# Nanobody substitutions against an I-HmuI-like endonuclease protein

The target is a DNA endonuclease I-HmuI-like, NUMOD-like domain-containing protein from an unclassified Caudoviricetes phage, and the sequence may cover only one domain.

Target sequence: MTLPVVGVSIATGERFTYPSIAAACREGGFQDDCVALCVKGLARHHAGFKWHEEGKEDQAPTPSPQVMAVAELRNAGHTNREIAAIMGVSYGQIRVYAARAVVAGLCKSRKKGERV

Starting nanobody (VHH): DVQLVESGGGLVQAGGSLRLSCAASGFYFRIFPMYWGRQAPGKGREWVSGIEGLGFSTAYASSVKGRFTISRDNAKNTLYLQMNNLKPEDTALYYCVKLKKFLPLLPNFDPDLAYWGQGTQVTVSS

Predicted complex (target, then binder):
Amino acid sequence: MTLPVVGVSIATGERFTYPSIAAACREGGFQDDCVALCVKGLARHHAGFKWHEEGKEDQAPTPSPQVMAVAELRNAGHTNREIAAIMGVSYGQIRVYAARAVVAGLCKSRKKGERV
Amino acid sequence: DVQLVESGGGLVQAGGSLRLSCAASGFYFRIFPMYWGRQAPGKGREWVSGIEGLGFSTAYASSVKGRFTISRDNAKNTLYLQMNNLKPEDTALYYCVKLKKFLPLLPNFDPDLAYWGQGTQVTVSS
Repeated sequence: MTLPVVGVSIATGERFTYPSIAAACREGGFQDDCVALCVKGLARHHAGFKWHEEGKEDQAPTPSPQVMAVAELRNAGHTNREIAAIMGVSYGQIRVYAARAVVAGLCKSRKKGERV
Repeated sequence: DVQLVESGGGLVQAGGSLRLSCAASGFYFRIFPMYWGRQAPGKGREWVSGIEGLGFSTAYASSVKGRFTISRDNAKNTLYLQMNNLKPEDTALYYCVKLKKFLPLLPNFDPDLAYWGQGTQVTVSS
């Protein structure tokens, strides 16, 4: 079974549809592993394009596994520093994922003066 | 402390099936990707399959795709591997694996970057 995919140019918004990831590789010169990761939501983009399953290109993107994990732990009541320890990831990077989680509506923004 | 305890291995004839289980503790099981690895006699450790903690993404080594199914029960902190149509080359010590740091599901990784269980032996006779 093939999965039609759409590449959306980050720079221009121009869209290219291929009948499969293999076709994107053959016809567009893209790397099939990288396109597959983008379609699965495990990578944000490849070769200057965002990649989607056809019909999903205009939907809100699936948050990355890191953003989803940080959101889960924030909703369980953990601070960003605790989350960093739990995940084995730097505090600075957790703050980035937490901000993305808030923008995506997955958890609440932190109140002024709240522990971080 | 991370603990990974595999079970469900055994002796089975070629074409048979087994279901492996892994009881996990000491970490937030639900958020971490989990993996099965294996080591055949006289060979290095091989990545077999992986599953995301959140979402539904799975991945398989080409040698087992279509025959093995990874799954998890986050309420029971348990990882599973359903192995069908077993072949003698599937004979190995099978390990439950968790990366030391959180990373998205990977198709392969350095064994030293992960915790490995003690393993459960699967032996497939021809």

The site centred on a helical surface formed by target residues P65, Q66, M68, A69, E72, L73, I86 and M87, with H78 and the loop residue G88 alongside. Numbering is sequential along each chain, without an antibody scheme. All structures and binding changes here were computed, and none was measured. Each design was built on the best one so far, called the template.

## 1. F102M

The binder's F102, in CDR3, lay against target P65, Q66, A69 and M87 and made a backbone-to-backbone hydrogen bond with M87. F102M left predicted binding about unchanged, and the template stayed. Methionine kept all these contacts, although binder I31 lost touch with target E72. A flexible hydrophobic side chain could apparently stand in for the ring.

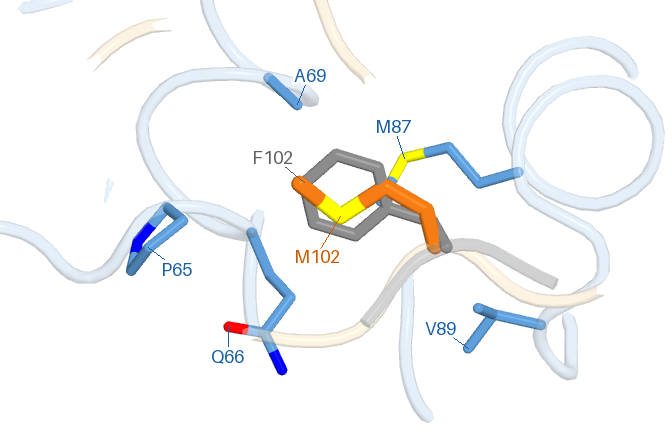
F102M beside target P65, Q66, A69 and M87, with the old side chain gray, the new one orange and target residues blue. Each close-up shows one of several predicted models, with close polar atoms joined by dashes; only those that persist from model to model count as bonds in the text.

## 2. Y28F/F32I

In CDR1, Y28 touched target L73, H78 and I86 and hydrogen-bonded to H78, while F32 grazed I86 and M87. The Y28F/F32I complex was predicted to bind far less tightly than the template. No reliable pose emerged, so the effects of removing the hydroxyl and replacing the F32 ring could not be separated.

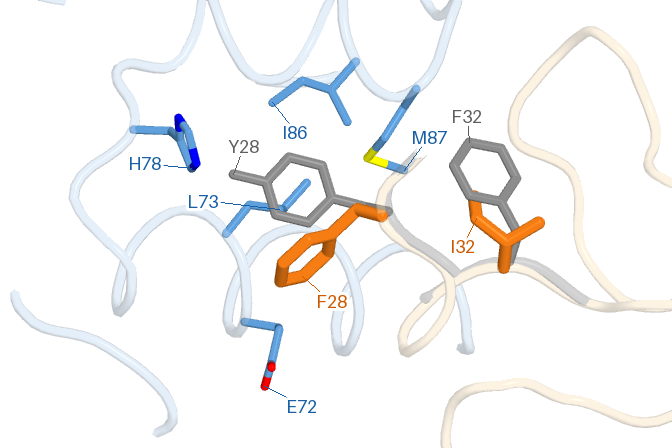
Y28F/F32I laid onto the template's pose, near target L73, H78, I86 and M87.

## 3. L54E

L54, in CDR2, rested on target M68 and A69. Set against the template, L54E had inferior predicted binding. Its placement was uncertain, but a carboxylate probably suited this nonpolar patch poorly, especially with the target's acidic E72 nearby.

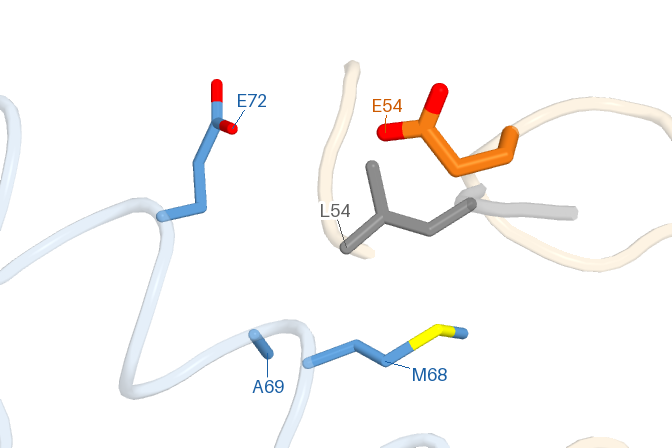
L54E overlaid on the template's pose, with target M68, A69 and E72.

## 4. Y28R

This design replaced only Y28, the tyrosine contacting target L73, H78 and I86. Y28R made for a worse predicted binder. Arginine still hydrogen-bonded to H78 and touched H78 and I86, but lost L73. A long, charged side chain may have been a poor match for the leucine and isoleucine there.

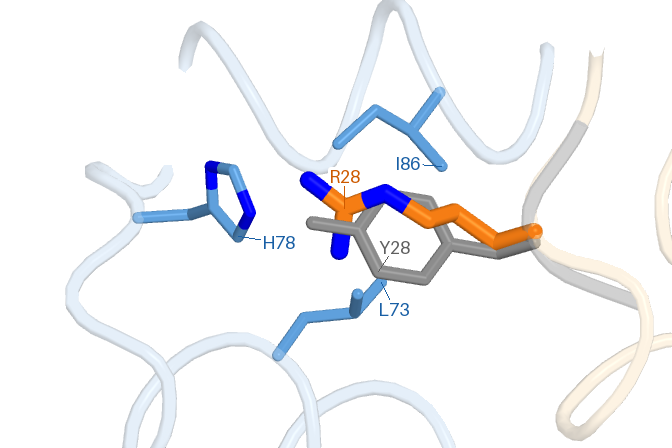
Y28R with target L73, H78 and I86.

## 5. Y28V

The same tyrosine, with its hydrogen bond to target H78, was changed to valine. The modelled Y28V complex bound more tightly and became the template. Valine touched only I86, so the H78 bond was dispensable. Fewer contacts did not explain the gain, though a compact hydrophobic residue may have let CDR1 settle more comfortably.

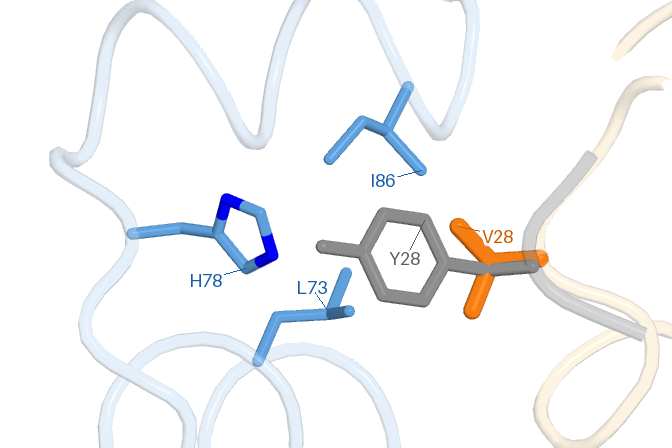
Y28V with target L73, H78 and I86.

## 6. S57R

S57, in CDR2, only brushed target K40 and L42. Predicted binding of S57R was indistinguishable from the template's, and the substitution was not kept. Arginine found no consistent partner. Binder E52 lost its contact with L42 and binder T58 its backbone hydrogen bond to K40, apparently at little net cost.

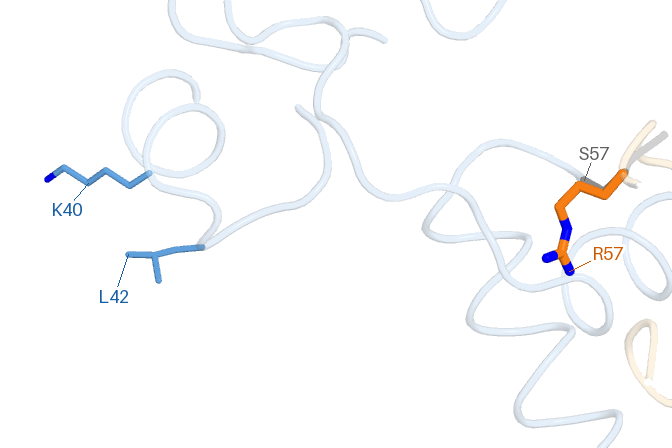
S57R near target K40 and L42.

## 7. E52D

E52, also in CDR2, lay against target L42 and P65. E52D made for a much worse binder in the prediction. Aspartate held no lasting target contact, and both the L54 contact with target A69 and the T58 bond to target K40 disappeared. Since the charge was unchanged, the shorter reach probably unsettled the loop.

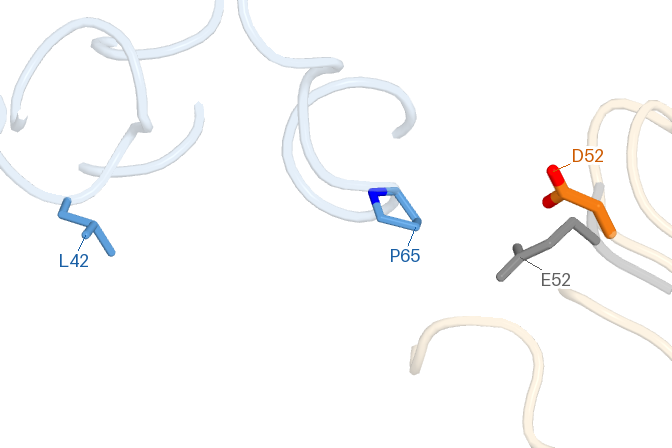
E52D near target L42 and P65.

## 8. I31V/K101N

In the template, I31 of CDR1 touched target A69 and L73, and K101 of CDR3 touched G88. The I31V/K101N complex was computed to bind more tightly, and both substitutions were carried forward. V31 met E72 and L73, N101 stayed on G88, and binder F32 now rested against I86. Smaller side chains may have allowed closer seating, but neither substitution could be credited alone.

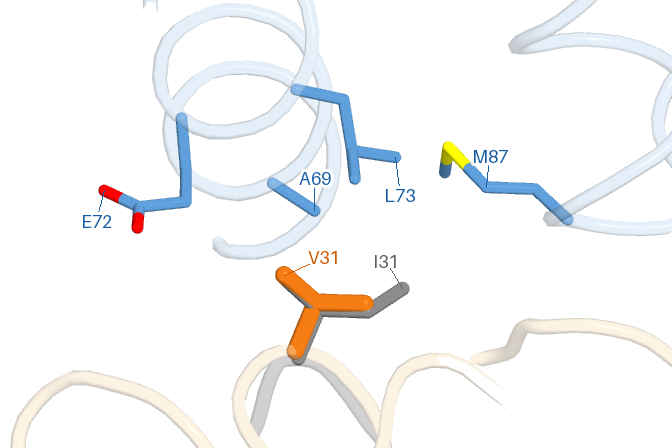
I31V with target A69, E72, L73 and M87.

## 9. R30L

R30, in CDR1, lay against target E72 and formed a salt bridge with it. Compared with the template, R30L showed inferior predicted binding. Leucine still touched E72 but could not pair with its charge, so the missing salt bridge was the likely cost.

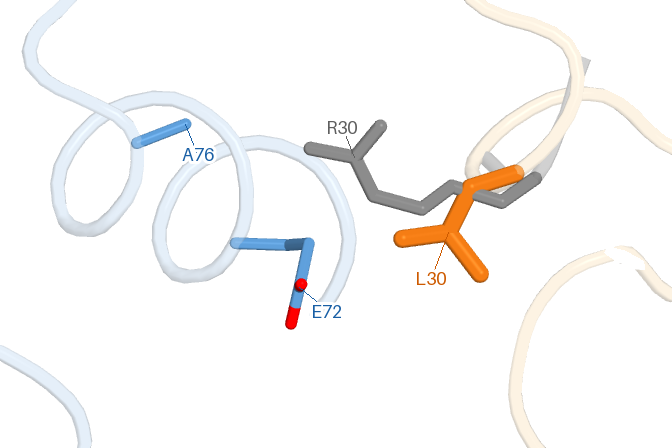
R30L with target E72 and A76.

## 10. P107F

P107, in CDR3, had no regular contact with the target. P107F gave an essentially unchanged predicted binder, and the template was retained. Phenylalanine did not engage the target either, although binder V31 picked up target A69. Extra hydrophobic surface presumably had little to offer this far from the site.

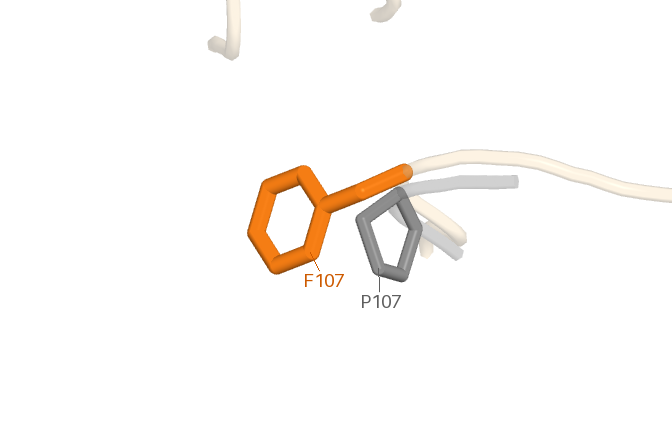
P107F, with no target residue close enough to be drawn.

## 11. F32W/F102H

F32 touched target I86, while F102 covered P65, Q66, A69 and M87. The F32W/F102H complex was expected to bind far less tightly than the template. It could not be placed reliably. Tryptophan may have crowded the I86 region, histidine may have been too polar for its patch, or both.

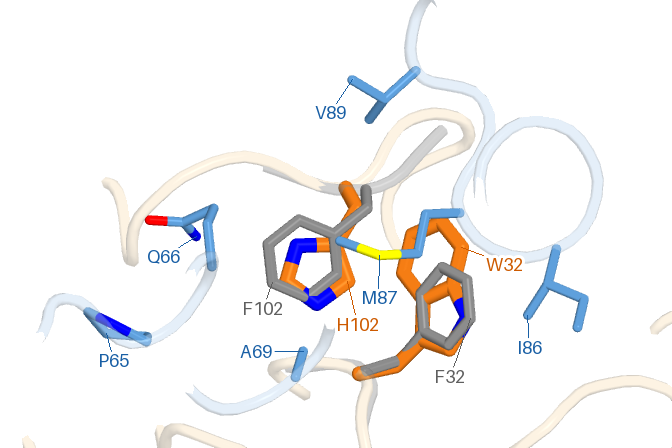
F32W/F102H with target P65, Q66, A69, I86 and M87.

## 12. G55L/N101E

G55, in CDR2, made no consistent target contact, and N101 sat against target G88. Next to the template, G55L/N101E was predicted to be inferior. L55 reached P65 and M68, while E101 only skimmed M87 and G88. A longer, charged residue at 101 may have outweighed the new hydrophobic contacts, though the pair left that unsettled.

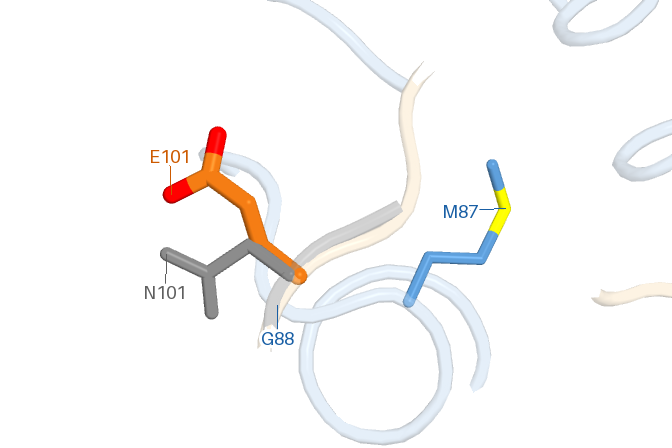
N101E near target M87 and G88, with the template laid onto the new pose.

## 13. F32Y/P104G

F32 contacted target I86, and P104 in CDR3 lay on P65 and Q66. F32Y/P104G made for a far worse predicted binder. There was no trustworthy pose to inspect. Tyrosine added a hydroxyl near a nonpolar residue, and glycine removed proline's contact surface and rigidity, so either could have been responsible.

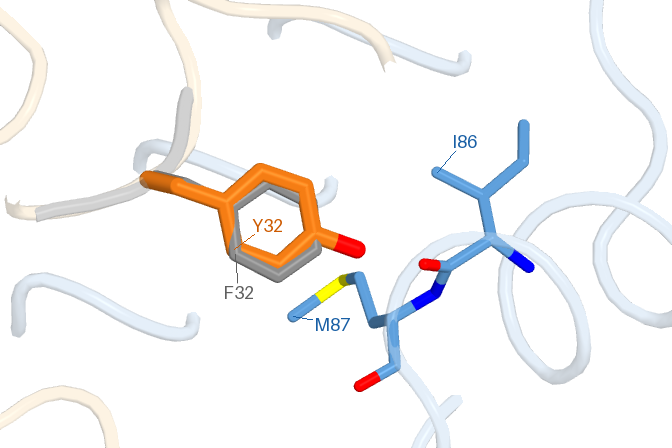
F32Y superimposed on the template's pose, near target I86 and M87.

## 14. G55L/S57R

Neither G55 nor S57 held a lasting target contact in the template. The G55L/S57R complex bound more tightly in the model and became the new template. L55 touched target M68 and R57 hydrogen-bonded to the backbone of K40, while binder E52 lost its contact with P65.

S57R alone had been neutral on an earlier template, so leucine may have supplied the gain or helped position the arginine. The result also pointed to N101E as the likelier liability in design 12.

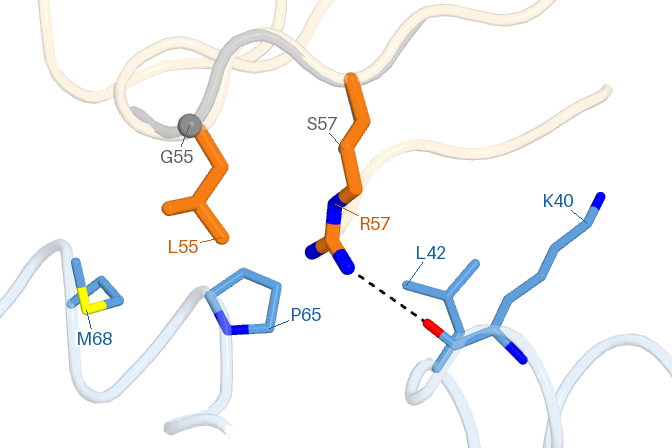
G55L/S57R with target K40, L42, P65 and M68, and the previous template laid onto the new pose.

## 15. R30W/F32L

R30 formed the salt bridge with target E72, and F32 leaned on I86. Against the template, predicted binding of R30W/F32L was far inferior. No dependable pose was found. Tryptophan could not replace the charge pair, which fitted the R30L result, and the smaller residue at 32 may have added to the loss.

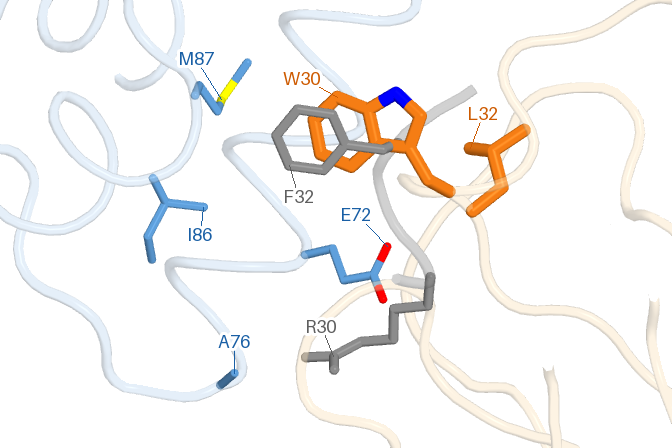
R30W/F32L with target E72, A76, I86 and M87.

## 16. L55Y

L55 touched only M68 on the target. L55Y made for a better predicted binder and was carried forward. Tyrosine kept M68, extended to the loop residues T62 and P63, and hydrogen-bonded to the P63 backbone. Its broad ring and polar tip probably suited this junction of nonpolar surface and exposed backbone.

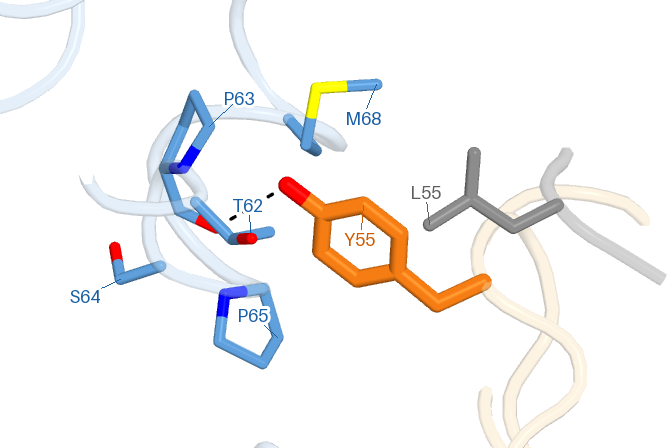
L55Y with target T62, P63, S64, P65 and M68.

## 17. V31R/N101Q

V31 sat against target E72 and L73, and N101 against G88. The V31R/N101Q complex was predicted to bind far less tightly than the template. Its pose was unresolved. Both substitutions lengthened side chains at close contacts, so crowding was plausible despite the possible attraction between arginine and E72.

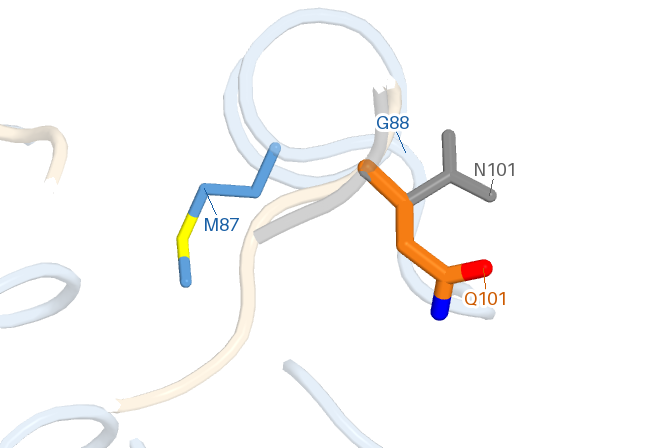
N101Q laid onto the template's pose, near target M87 and G88.

## The best design

Design 16 was the best overall, carrying Y28V/I31V/G55Y/S57R/K101N relative to the start. Its predicted binding was far better than the starting nanobody's, and its interface was modelled with confidence.

Final sequence: DVQLVESGGGLVQAGGSLRLSCAASGFVFRVFPMYWGRQAPGKGREWVSGIEGLYFRTAYASSVKGRFTISRDNAKNTLYLQMNNLKPEDTALYYCVKLKNFLPLLPNFDPDLAYWGQGTQVTVSS

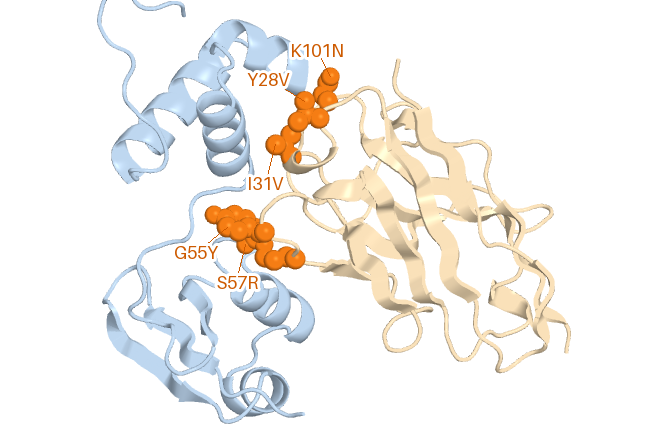
The whole final complex, with the target pale blue, the binder pale orange and side chains that differ from the start as orange spheres.

## What this target wants from a binder

In CDR1, the predictions favored compact hydrophobic residues: V28 against target L73 and I86, and V31 against E72 and L73, although V31 arrived together with N101. They also favored a positive charge at 30 to pair with E72. F32 on target I86 looked worth keeping, since every design replacing it fared far worse, but each carried a second substitution.

In CDR2, they favored hydrophobic L54 by target M68 and tyrosine at 55 reaching T62 and P63. R57 bonded to the backbone of target K40 and G41 and touched L42 in the best design, though it had not helped alone. Glutamate was preferred to aspartate at 52, even though E52 was not among the final contacts.

In CDR3, they favored a large hydrophobic residue at 102, phenylalanine or methionine, over target P65, Q66, A69 and M87. P104 lay on P65 and Q66, and the small, neutral N101 on G88.

The predictions argued against charge at 28 or 54, shortening E52 and losing the salt bridge from R30. Less certainly, they disfavored long side chains at 31 and 101, histidine at 102 and glycine at 104.